Researcher: The target is lipoprotein DsbF from Nocardiopsis: MGATMNRVTLTTAALTLALSACGSEPEDTVDTIESDAETTPEVHRALSFTATTTDGAEFEGESLAESDAVLWFWTADCEECVGQASVVSAADRAHEDIDFHGVVGRSDEEAALLFEAAHGIDDMTNLVDEFGTVWGGFEVISPPSFVFLRSDGTHTTVPGAMNVEELNAAMEDELA

The starting antibody Fv is: VH: QITLKESGPTLVKPTQTLTLTCTFSGFSSSDSFIDMSWIRQPPGKALEWLASIFSNDHKNYNPSLKSRLTVTKDTSKNQVVLTMTNMDPVDTATYYCARIYYNYFAYWGQGTLVTVSS VL: DIQMTQSPSSLSTSVGDRVTITCRASQDISKLLAWYQQKPGKAPKLLIYDASKLHSGVASRFSGSGSGTDFTFTISSLQPEDVATYFCQQSYSYPYTFGQGTKLEIK

Predicted starting complex, target first:
């Protein structure tokens, strides 16, 4: 009995300073190759996509890497998105320093263009997510949803509709 | 035309780790738009979604299996790799890779039967 | 986990008949449901997504309807090549889940 062990390793109190390096992050997602994000912007992996805009231009997701942005995910047959369009459009006009982009999915191009014109978002950039790559990469399952992209390359995904007050608060919380 | 093919061992002993590879063809080597899922079907039973990996390297796992699953990709080889640890006879199934269409599975490989027995 | 229950579990009918298969979700999944066909020894094939939208290249005799918790899949006139197992899948939340399947045979 009592073959003890002397994990004397418990002694080195001086290492308590190695501390916070542990990152206060939740353990279930400790993929922090963080080290270099502070001075040089890096392309966040969620931005590794390309898409076509509804007006036919090519869009590189990596172009979002150095600015704050709001992505709004919608479909042409989404009734809740109809009420959302005016909220997003107003927020876009009110925040010139933040890029707003719609990401339309599960819709043919004609239906998407009709929705844009009917609901006043045709002056926004809307990306066509033909195969659902952008939706899936941000864990967007159903419309409407928002993604708040920060200039440091991180993001937050928030499912569901937001009224004006909720969207403004979320932008202040996530993009401040 | 896009094709998908699963490859890996067909017989695995209990407790061993299974590694399966899904290889795509019909894509340009510069195309990084490969969004894929792994799905299995035990003999005579319903399909079970295991994991998804997106072109931006985001990954989703079935919560009941998350501690046993790892999915990775190598776009230079047009491959997605599933690793499943601690295999058990109840994991005997045909394993499929499938291309994601939003949250649905539009194109599937032929599947590979993996039998777990001693 | 959202459970998907199909009815019937098997069905035997004649060429030319109308076939109806139902799928019930354990909670409201809006229209986020797909139907698949799986022939013996083959991988599944997507037929219908978002409850009622026909996937590219799928014959028009296949259709789907429903929202919320109750969904219906229909073959308007059964053909010999439609012998297969049919199953639904919800895409509302992780984990994505599938119905147990309905085996369709010709008398």
């Amino acid at each position: 009995m009592g073959a003890t062990m002397n994990r004397v390793t418990l002694t080195t109190a001086a290492l308590t300073l190695a501390l916070s390096a542990c990152g206060s992050e939740p353990e279930d997602t400790v993929d922090t190759i963080e080290s270099d994000a502070e001075t040089t912007p890096e392309v966040h992996r969620a931005l590794s996509f390309t898409a076509t805009t509804t007006d036919g231009a090519e869009f590189e997701g990596e172009s979002l890497a150095e600015s704050d942005a709001v992505l709004w995910f919608w479909t042409a047959d989404c009734e809740e998105c109809v009420g959302q369009a005016s909220v997003v459009s107003a927020a876009d006009r009110a925040h010139e320093d933040i890029d707003f982009h719609g990401v339309v999915g599960r819709s043919d191009e004609e239906a998407a263009l009709l929705f844009e014109a009917a609901h006043g978002i045709d002056d926004m950039t809307n990306l066509v997510d033909e195969f659902g790559t952008v939706w899936g990469g941000f864990e967007v399952i159903s419309p409407p949803s928002f993604v708040f992209l920060r200039s440091d390359g991180t993001h937050t995904t928030v499912p569901g509709a937001m009224n004006v007050e909720e969207l403004n608060a979320a932008m202040e919380d996530e993009l401040a | 035309q896009i094709t998908l093919k699963e490859s890996g061992p067909t017989l695995v002993k209990p407790t061993q780790t299974l590694t399966l590879t899904c290889t795509f063809s019909g894509f340009s080597s510069s195309d990084s738009f490969i969004d894929m899922s792994w799905i299995r079907q035990p003999p005579g039973k319903a399909l079970e979604w295991l994991a998804s990996i997106f072109s931006n390297d985001h990954k989703n796992y079935n919560p009941s299996l998350k501690s046993r699953l790892t999915v990775t990709k190598d776009t230079s080889k047009n491959q997605v790799v599933l690793t499943m640890t601690n295999m058990d006879p109840v994991d005997t199934a045909t394993y499929y890779c499938a291309r994601i269409y939003y949250n649905y599975f539009a194109y599937w490989g032929q599947g590979t039967l993996v039998t777990v027995s001693s | 986990d959202i459970q998907m229950t199909q009815s019937p579990s098997s069905l035997s009918t004649s060429v030319g008949d109308r076939v109806t298969i139902t799928c019930r979700a354990s909670q409201d999944i809006s229209k986020l449901l797909a139907w698949y066909q799986q022939k013996p020894g083959k991988a599944p094939k997507l037929l219908i997504y978002d409850a009622s939208k026909l996937h590219s290249g799928v014959a028009s005799r296949f259709s789907g309807s429903g929202s919320g918790t109750d969904f219906t899949f229909t073959i308007s006139s059964l053909q010999p090549e439609d012998v297969a197992t049919y199953f639904c899948q919800q895409s509302y939340s992780y984990p994505y889940t599938f119905g147990q399947g309905t085996k369709l045979e010709i008398k």

Modeller: All structures and outcomes here are computed, not measured by experiment.

Researcher: Numbering each chain sequentially, could VH Phe54Val give the binder a tighter hold?

Modeller: No, the predicted hold is looser. An aromatic ring in CDR-H2 becomes a small branched side chain, but neither design docks reliably, so contacts cannot explain the loss.

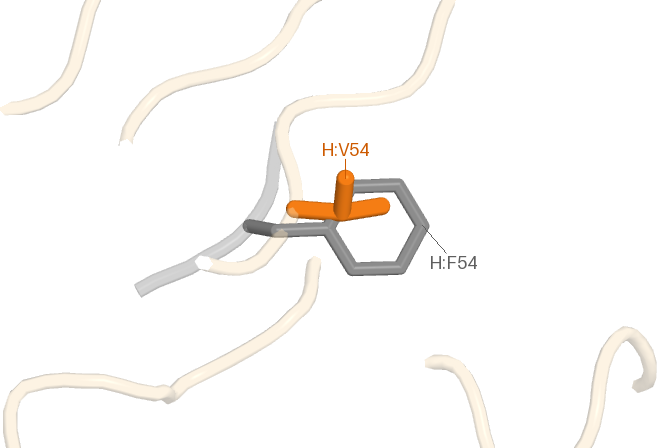
VH Phe54Val, old side chain gray and new orange, with no target residue (otherwise blue) near enough to draw. Each close-up shows one of several predicted models, with close polar atoms joined by dashes; some don't hold up in repeat predictions, and the text doesn't count them.

Researcher: Does the VH Phe33Ile + Phe54Tyr + Tyr101Arg variant bind less well than the baseline?

Modeller: Yes, it is predicted to bind less well. All three VH loops change, and there is still no trustworthy pose to interpret. The starting design remains the baseline.

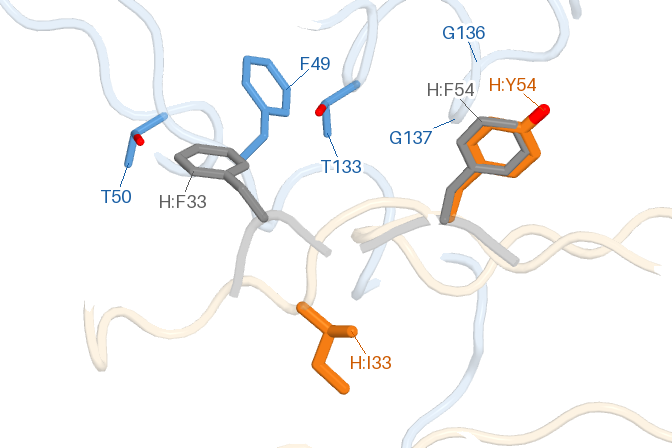
VH Phe33Ile + Phe54Tyr with target Phe49, Thr50, Thr133, Gly136 and Gly137.

Researcher: Is VL Tyr96Leu likely to make the binder stickier?

Modeller: Yes, it is predicted to be far stickier and becomes the baseline. The complex now has a well-defined pose, although this CDR-L3 leucine makes no consistent target contact. The benefit may be indirect, with the smaller side chain letting neighbouring loops settle.

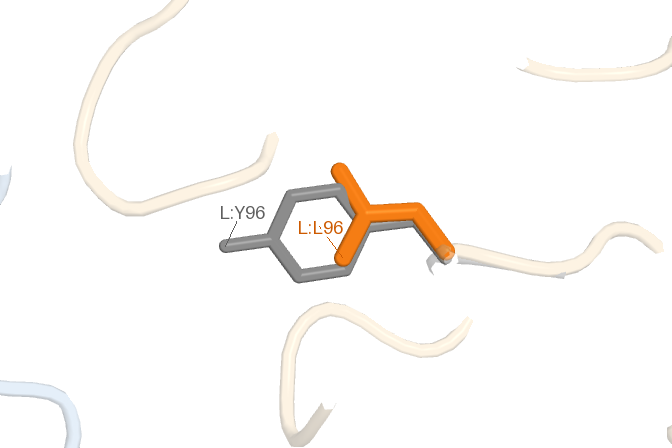
VL Tyr96Leu, with no target residue close enough to show.

Researcher: Up, down, or flat: binding after VH Asp35Ser + VH Tyr101Leu + VL Leu32Tyr?

Modeller: Sharply down, in the prediction. VH Asp35 in CDR-H1 rests against target Thr133 and hydrogen-bonds to it, and serine does neither. VH Leu101 still meets target Phe131, while VL Tyr32 packs against target Arg106 and Ser142, where leucine made little contact. The pose shifts too. The lost hydrogen bond is a plausible cause, but this step does not isolate it.

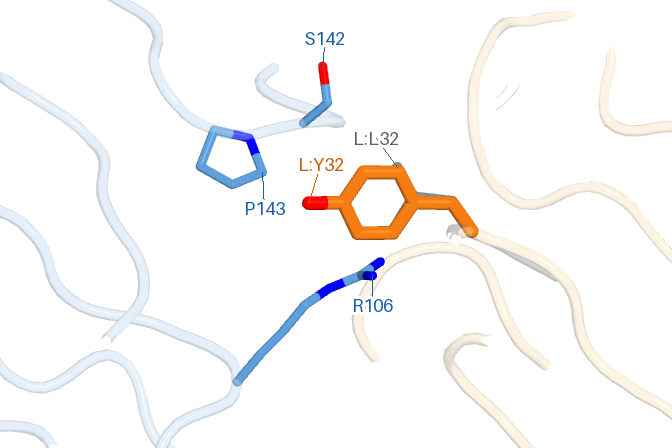
VL Leu32Tyr with target Arg106, Ser142 and Pro143.

Researcher: Could VH Arg99Ser + VH Tyr102Ala + VL Tyr92Phe tighten the hold?

Modeller: No, the modelled hold is far looser, and no reliable pose remains. In the baseline, VH Tyr102 of CDR-H3 lies against target Gly105, Arg106, Phe131, Gly132 and Trp135, and hydrogen-bonds to the backbones of Arg106 and Asp129. Alanine lacks both its ring and its hydroxyl. The other two positions only graze the target, making this tyrosine the main suspect.

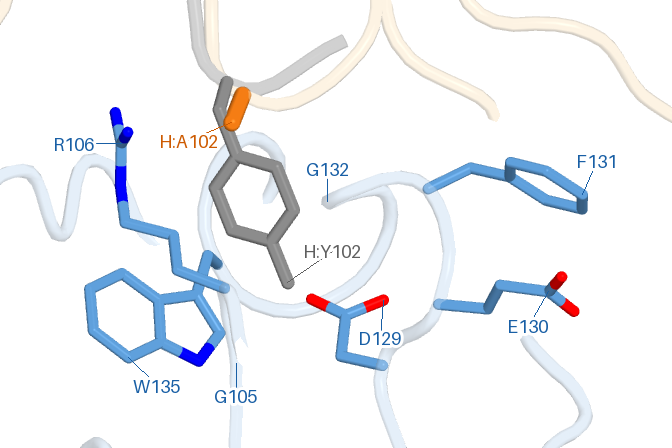
VH Tyr102Ala with target Arg106, Asp129, Phe131 and Trp135.

Researcher: Does VH Lys59Val + VH Tyr102Asp + VL Asp50Gln bind less well than the baseline?

Modeller: Yes, far less well by prediction, and its placement becomes uncertain. Aspartate replaces the ring with a negative charge that would sit near target Asp129, and glutamine cannot keep the salt bridge from VL Asp50 in CDR-L2 to target Arg106. Either could hurt. VH Lys59 has no regular contact to lose.

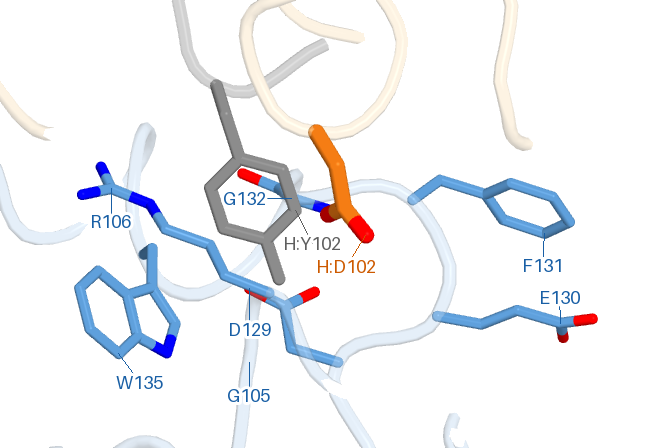
VH Tyr102Asp with target Arg106, Asp129, Glu130 and Phe131.

Researcher: Is VH Asp35Leu + Phe54Glu + Tyr102Ile likely to make it stickier?

Modeller: No, it is expected to be much less sticky, with no dependable pose. Leucine cannot supply the hydrogen bond to target Thr133, glutamate replaces a ring lying over target Gly136 and Gly137, and isoleucine lacks tyrosine's reach. Glycines leave their backbone exposed, which may suit a flat ring, but the three effects cannot be separated.

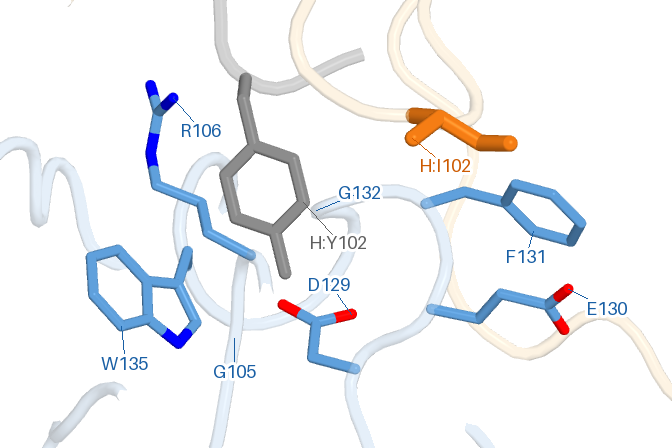
VH Tyr102Ile with target Gly105, Phe131, Gly132 and Trp135.

Researcher: Is binding up, down, or flat after VH Asn56Tyr?

Modeller: Predicted binding is far down. This CDR-H2 asparagine fits against target Ala46 and Gly137 and hydrogen-bonds to the Gly137 backbone. Tyrosine contacts target Arg45 and Ala46 without that bond. The pose shifts, breaking the salt bridge from VH Asp57 to target Arg45 and costing VH Asp35 and Phe54 some packing. The ring is probably too bulky here.

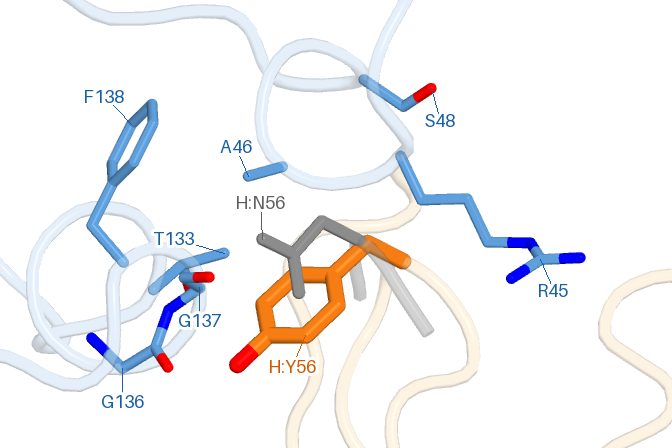
VH Asn56Tyr with target Arg45, Ala46 and Gly137.

Researcher: Could VL Ser30Asp + Ser91Ala + Tyr92Met give a tighter hold?

Modeller: Yes, the computed hold is tighter, and all three mutations join the baseline. Their own contacts explain little: before and after, VL position 30 has no lasting contact, and VL positions 91 and 92 just brush target Ile141. As the pose shifts, VL Lys53 gains a salt bridge to target Asp77, while VH Phe54 leaves target Gly137 and VH Tyr102 loses a backbone hydrogen bond to target Arg106. The gain may come from this repositioning.

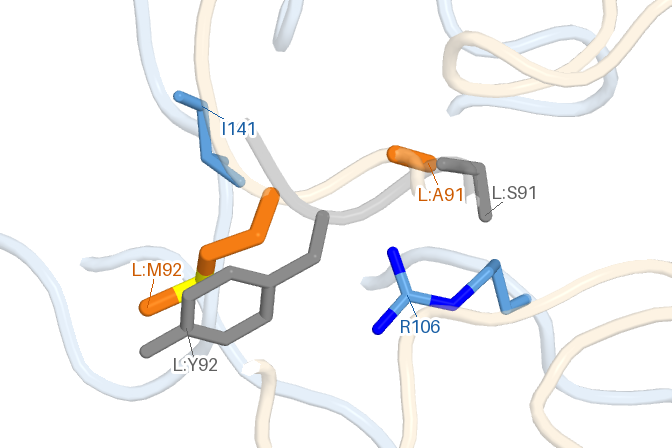
VL Ser91Ala + Tyr92Met with target Arg106 and Ile141.

Researcher: Does the VH Phe33Asp variant bind less well than this baseline?

Modeller: No, it is predicted to bind better, and it is carried forward. The CDR-H1 phenylalanine has no stable target partner, whereas aspartate hydrogen-bonds to target Thr50. VH Ser55 also gains a hydrogen bond to the backbone of target Ser48, and VH Phe54 returns to target Gly137. A short polar side chain seems to suit the nearby threonine hydroxyl.

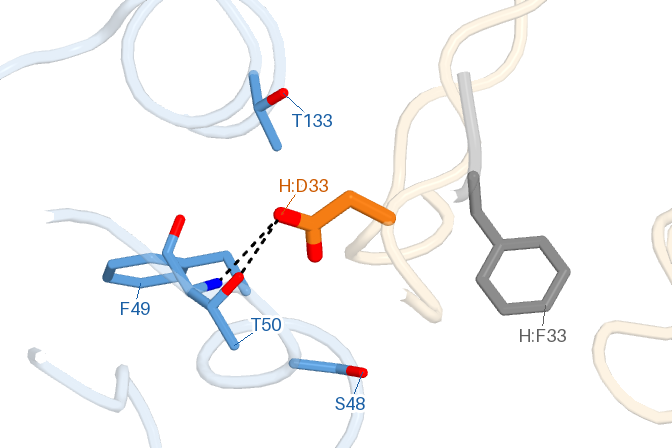
VH Phe33Asp with target Ser48, Phe49, Thr50 and Thr133.

Researcher: Is VH Asp33Thr + His58Val + Tyr102Thr likely to make the binder stickier?

Modeller: No, it is predicted to be far less sticky and no longer docks convincingly. This step replaces the aspartate bonded to target Thr50, the histidine lying against target Gly137 and Glu139, and the central tyrosine. Threonine has a hydroxyl but is probably too short to stand in for that tyrosine, though any of the mutations may contribute.

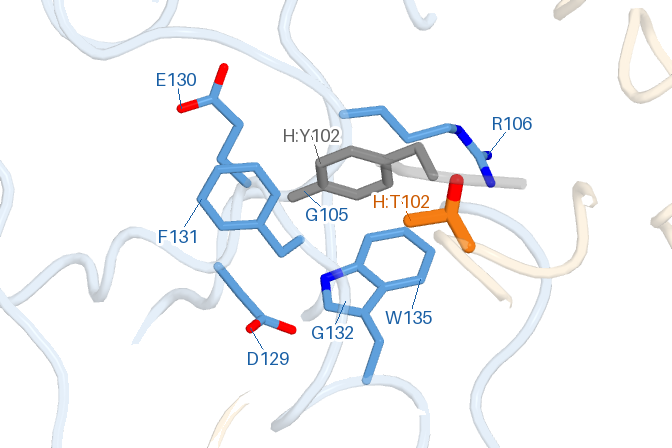
VH Tyr102Thr with target Arg106, Asp129, Phe131 and Trp135.

Researcher: Up, down, or flat: binding after VH Tyr101Arg alone?

Modeller: About flat, as modelled, so the baseline stays. Both side chains pack against target Phe131 from CDR-H3. Arginine's long chain and planar end can apparently serve as well as tyrosine beside that ring.

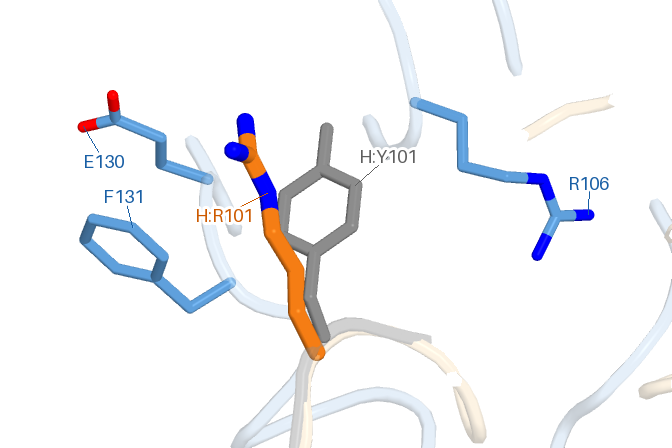
VH Tyr101Arg with target Arg106, Glu130 and Phe131.

Researcher: Could VH Phe54Gln + VH Asn56Tyr + VL Lys53Glu tighten the hold?

Modeller: No, the predicted hold is much looser. VH Gln54 only skims target Gly136, where the ring covered both glycines. VH Tyr56 loses asparagine's hydrogen bonds to the backbones of target Ala46 and Gly137. VL Lys53, which in this baseline hydrogen-bonds to the backbone of target Arg106, becomes a negative charge close to target Asp77. The pose shifts, and poorer packing, lost bonds and repulsion may all contribute.

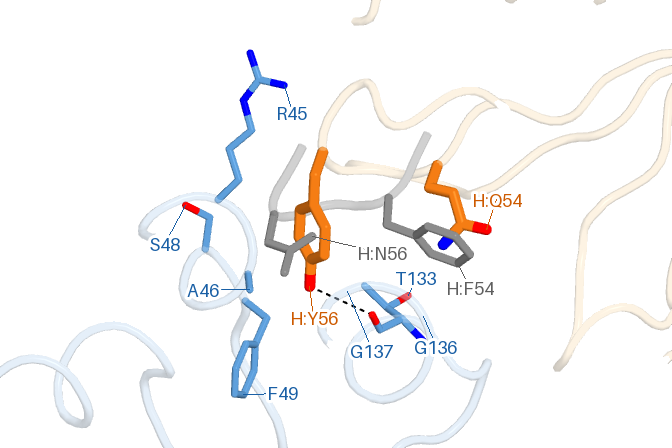
VH Phe54Gln + Asn56Tyr with target Arg45, Ala46, Ser48, Gly136 and Gly137.

Researcher: Does VH Phe54Tyr + Arg99Pro + Tyr101Asn bind less well than the baseline?

Modeller: Yes, it is computed to bind far less well, in a different pose. VH Tyr54 still covers the two target glycines, and VH Asn101 keeps contact with target Phe131 while adding a hydrogen bond to its backbone. VH Pro99, however, loses arginine's packing against that phenylalanine. Proline may also distort the base of CDR-H3, although its effect is not isolated.

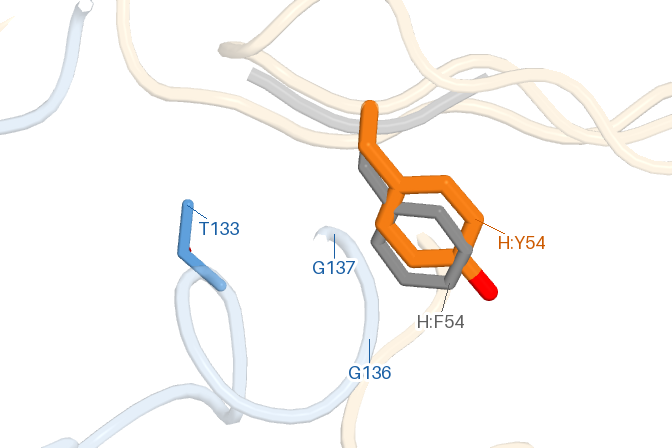
VH Phe54Tyr with target Thr133, Gly136 and Gly137.

Researcher: Is VL Tyr94Ala likely to make the binder stickier?

Modeller: No, it is expected to be far less sticky. Only a glancing contact with target Ile141 is lost directly, which hardly explains the drop. Elsewhere, VH Phe54 and His58 come away from target Gly137, and VH Ser55 loses its bond to target Ser48. This CDR-L3 tyrosine may therefore help hold CDR-H2 in place.

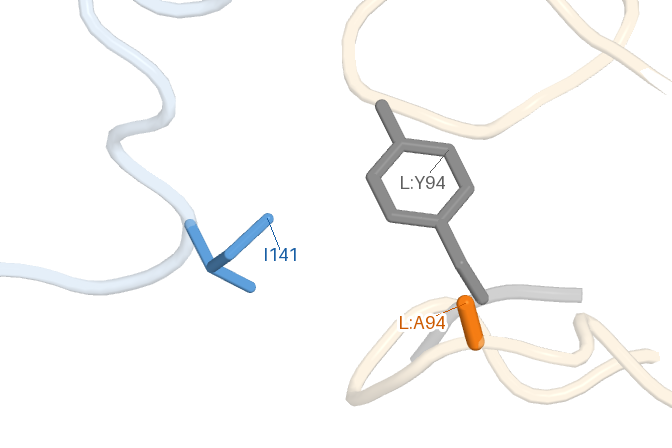
VL Tyr94Ala with target Ile141.

Researcher: Which design ranks best overall?

Modeller: The one with VH Phe33Asp and VL Ser30Asp + Ser91Ala + Tyr92Met + Tyr96Leu. It is predicted to bind far better than the start, with a confidently modelled interface. Its sequence is: VH: QITLKESGPTLVKPTQTLTLTCTFSGFSSSDSDIDMSWIRQPPGKALEWLASIFSNDHKNYNPSLKSRLTVTKDTSKNQVVLTMTNMDPVDTATYYCARIYYNYFAYWGQGTLVTVSS VL: DIQMTQSPSSLSTSVGDRVTITCRASQDIDKLLAWYQQKPGKAPKLLIYDASKLHSGVASRFSGSGSGTDFTFTISSLQPEDVATYFCQQAMSYPLTFGQGTKLEIK

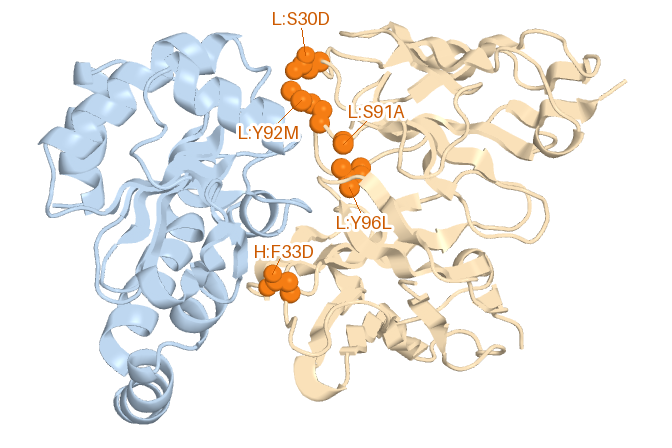
The whole final complex, with the target pale blue, the binder pale orange and side chains that differ from the start as orange spheres.

Researcher: What does this target want from a binder?

Modeller: The predictions favor an interface carried mainly by VH. At its centre, VH Tyr102 sets a ring among target Arg106, Phe131 and Trp135 and hydrogen-bonds to the target backbone. Every variant replacing it loses a reliable pose, though each carries other mutations too. VH Arg99 and either tyrosine or arginine at VH 101 add packing against target Phe131.

Around these, the predictions favor flat rings, VH Phe54 and His58, over the target's Gly136–Gly137 patch, and short polar side chains for hydrogen bonds: VH Asp33 and Asp35 for target Thr50 and Thr133, and VH Ser55 and Asn56 for exposed backbone. Acidic VH Asp57 and VL Asp50 pair with target Arg45 and Arg106. In VL, leucine at 96 and tyrosine at 94 are favored despite little direct contact.

They argue against a bulky ring at VH 56 and against shrinking VH Phe54 or VL Tyr94. Less certainly, since these mutations come only in combinations, they disfavor proline at VH 99 and a negative charge at VL 53, near target Asp77.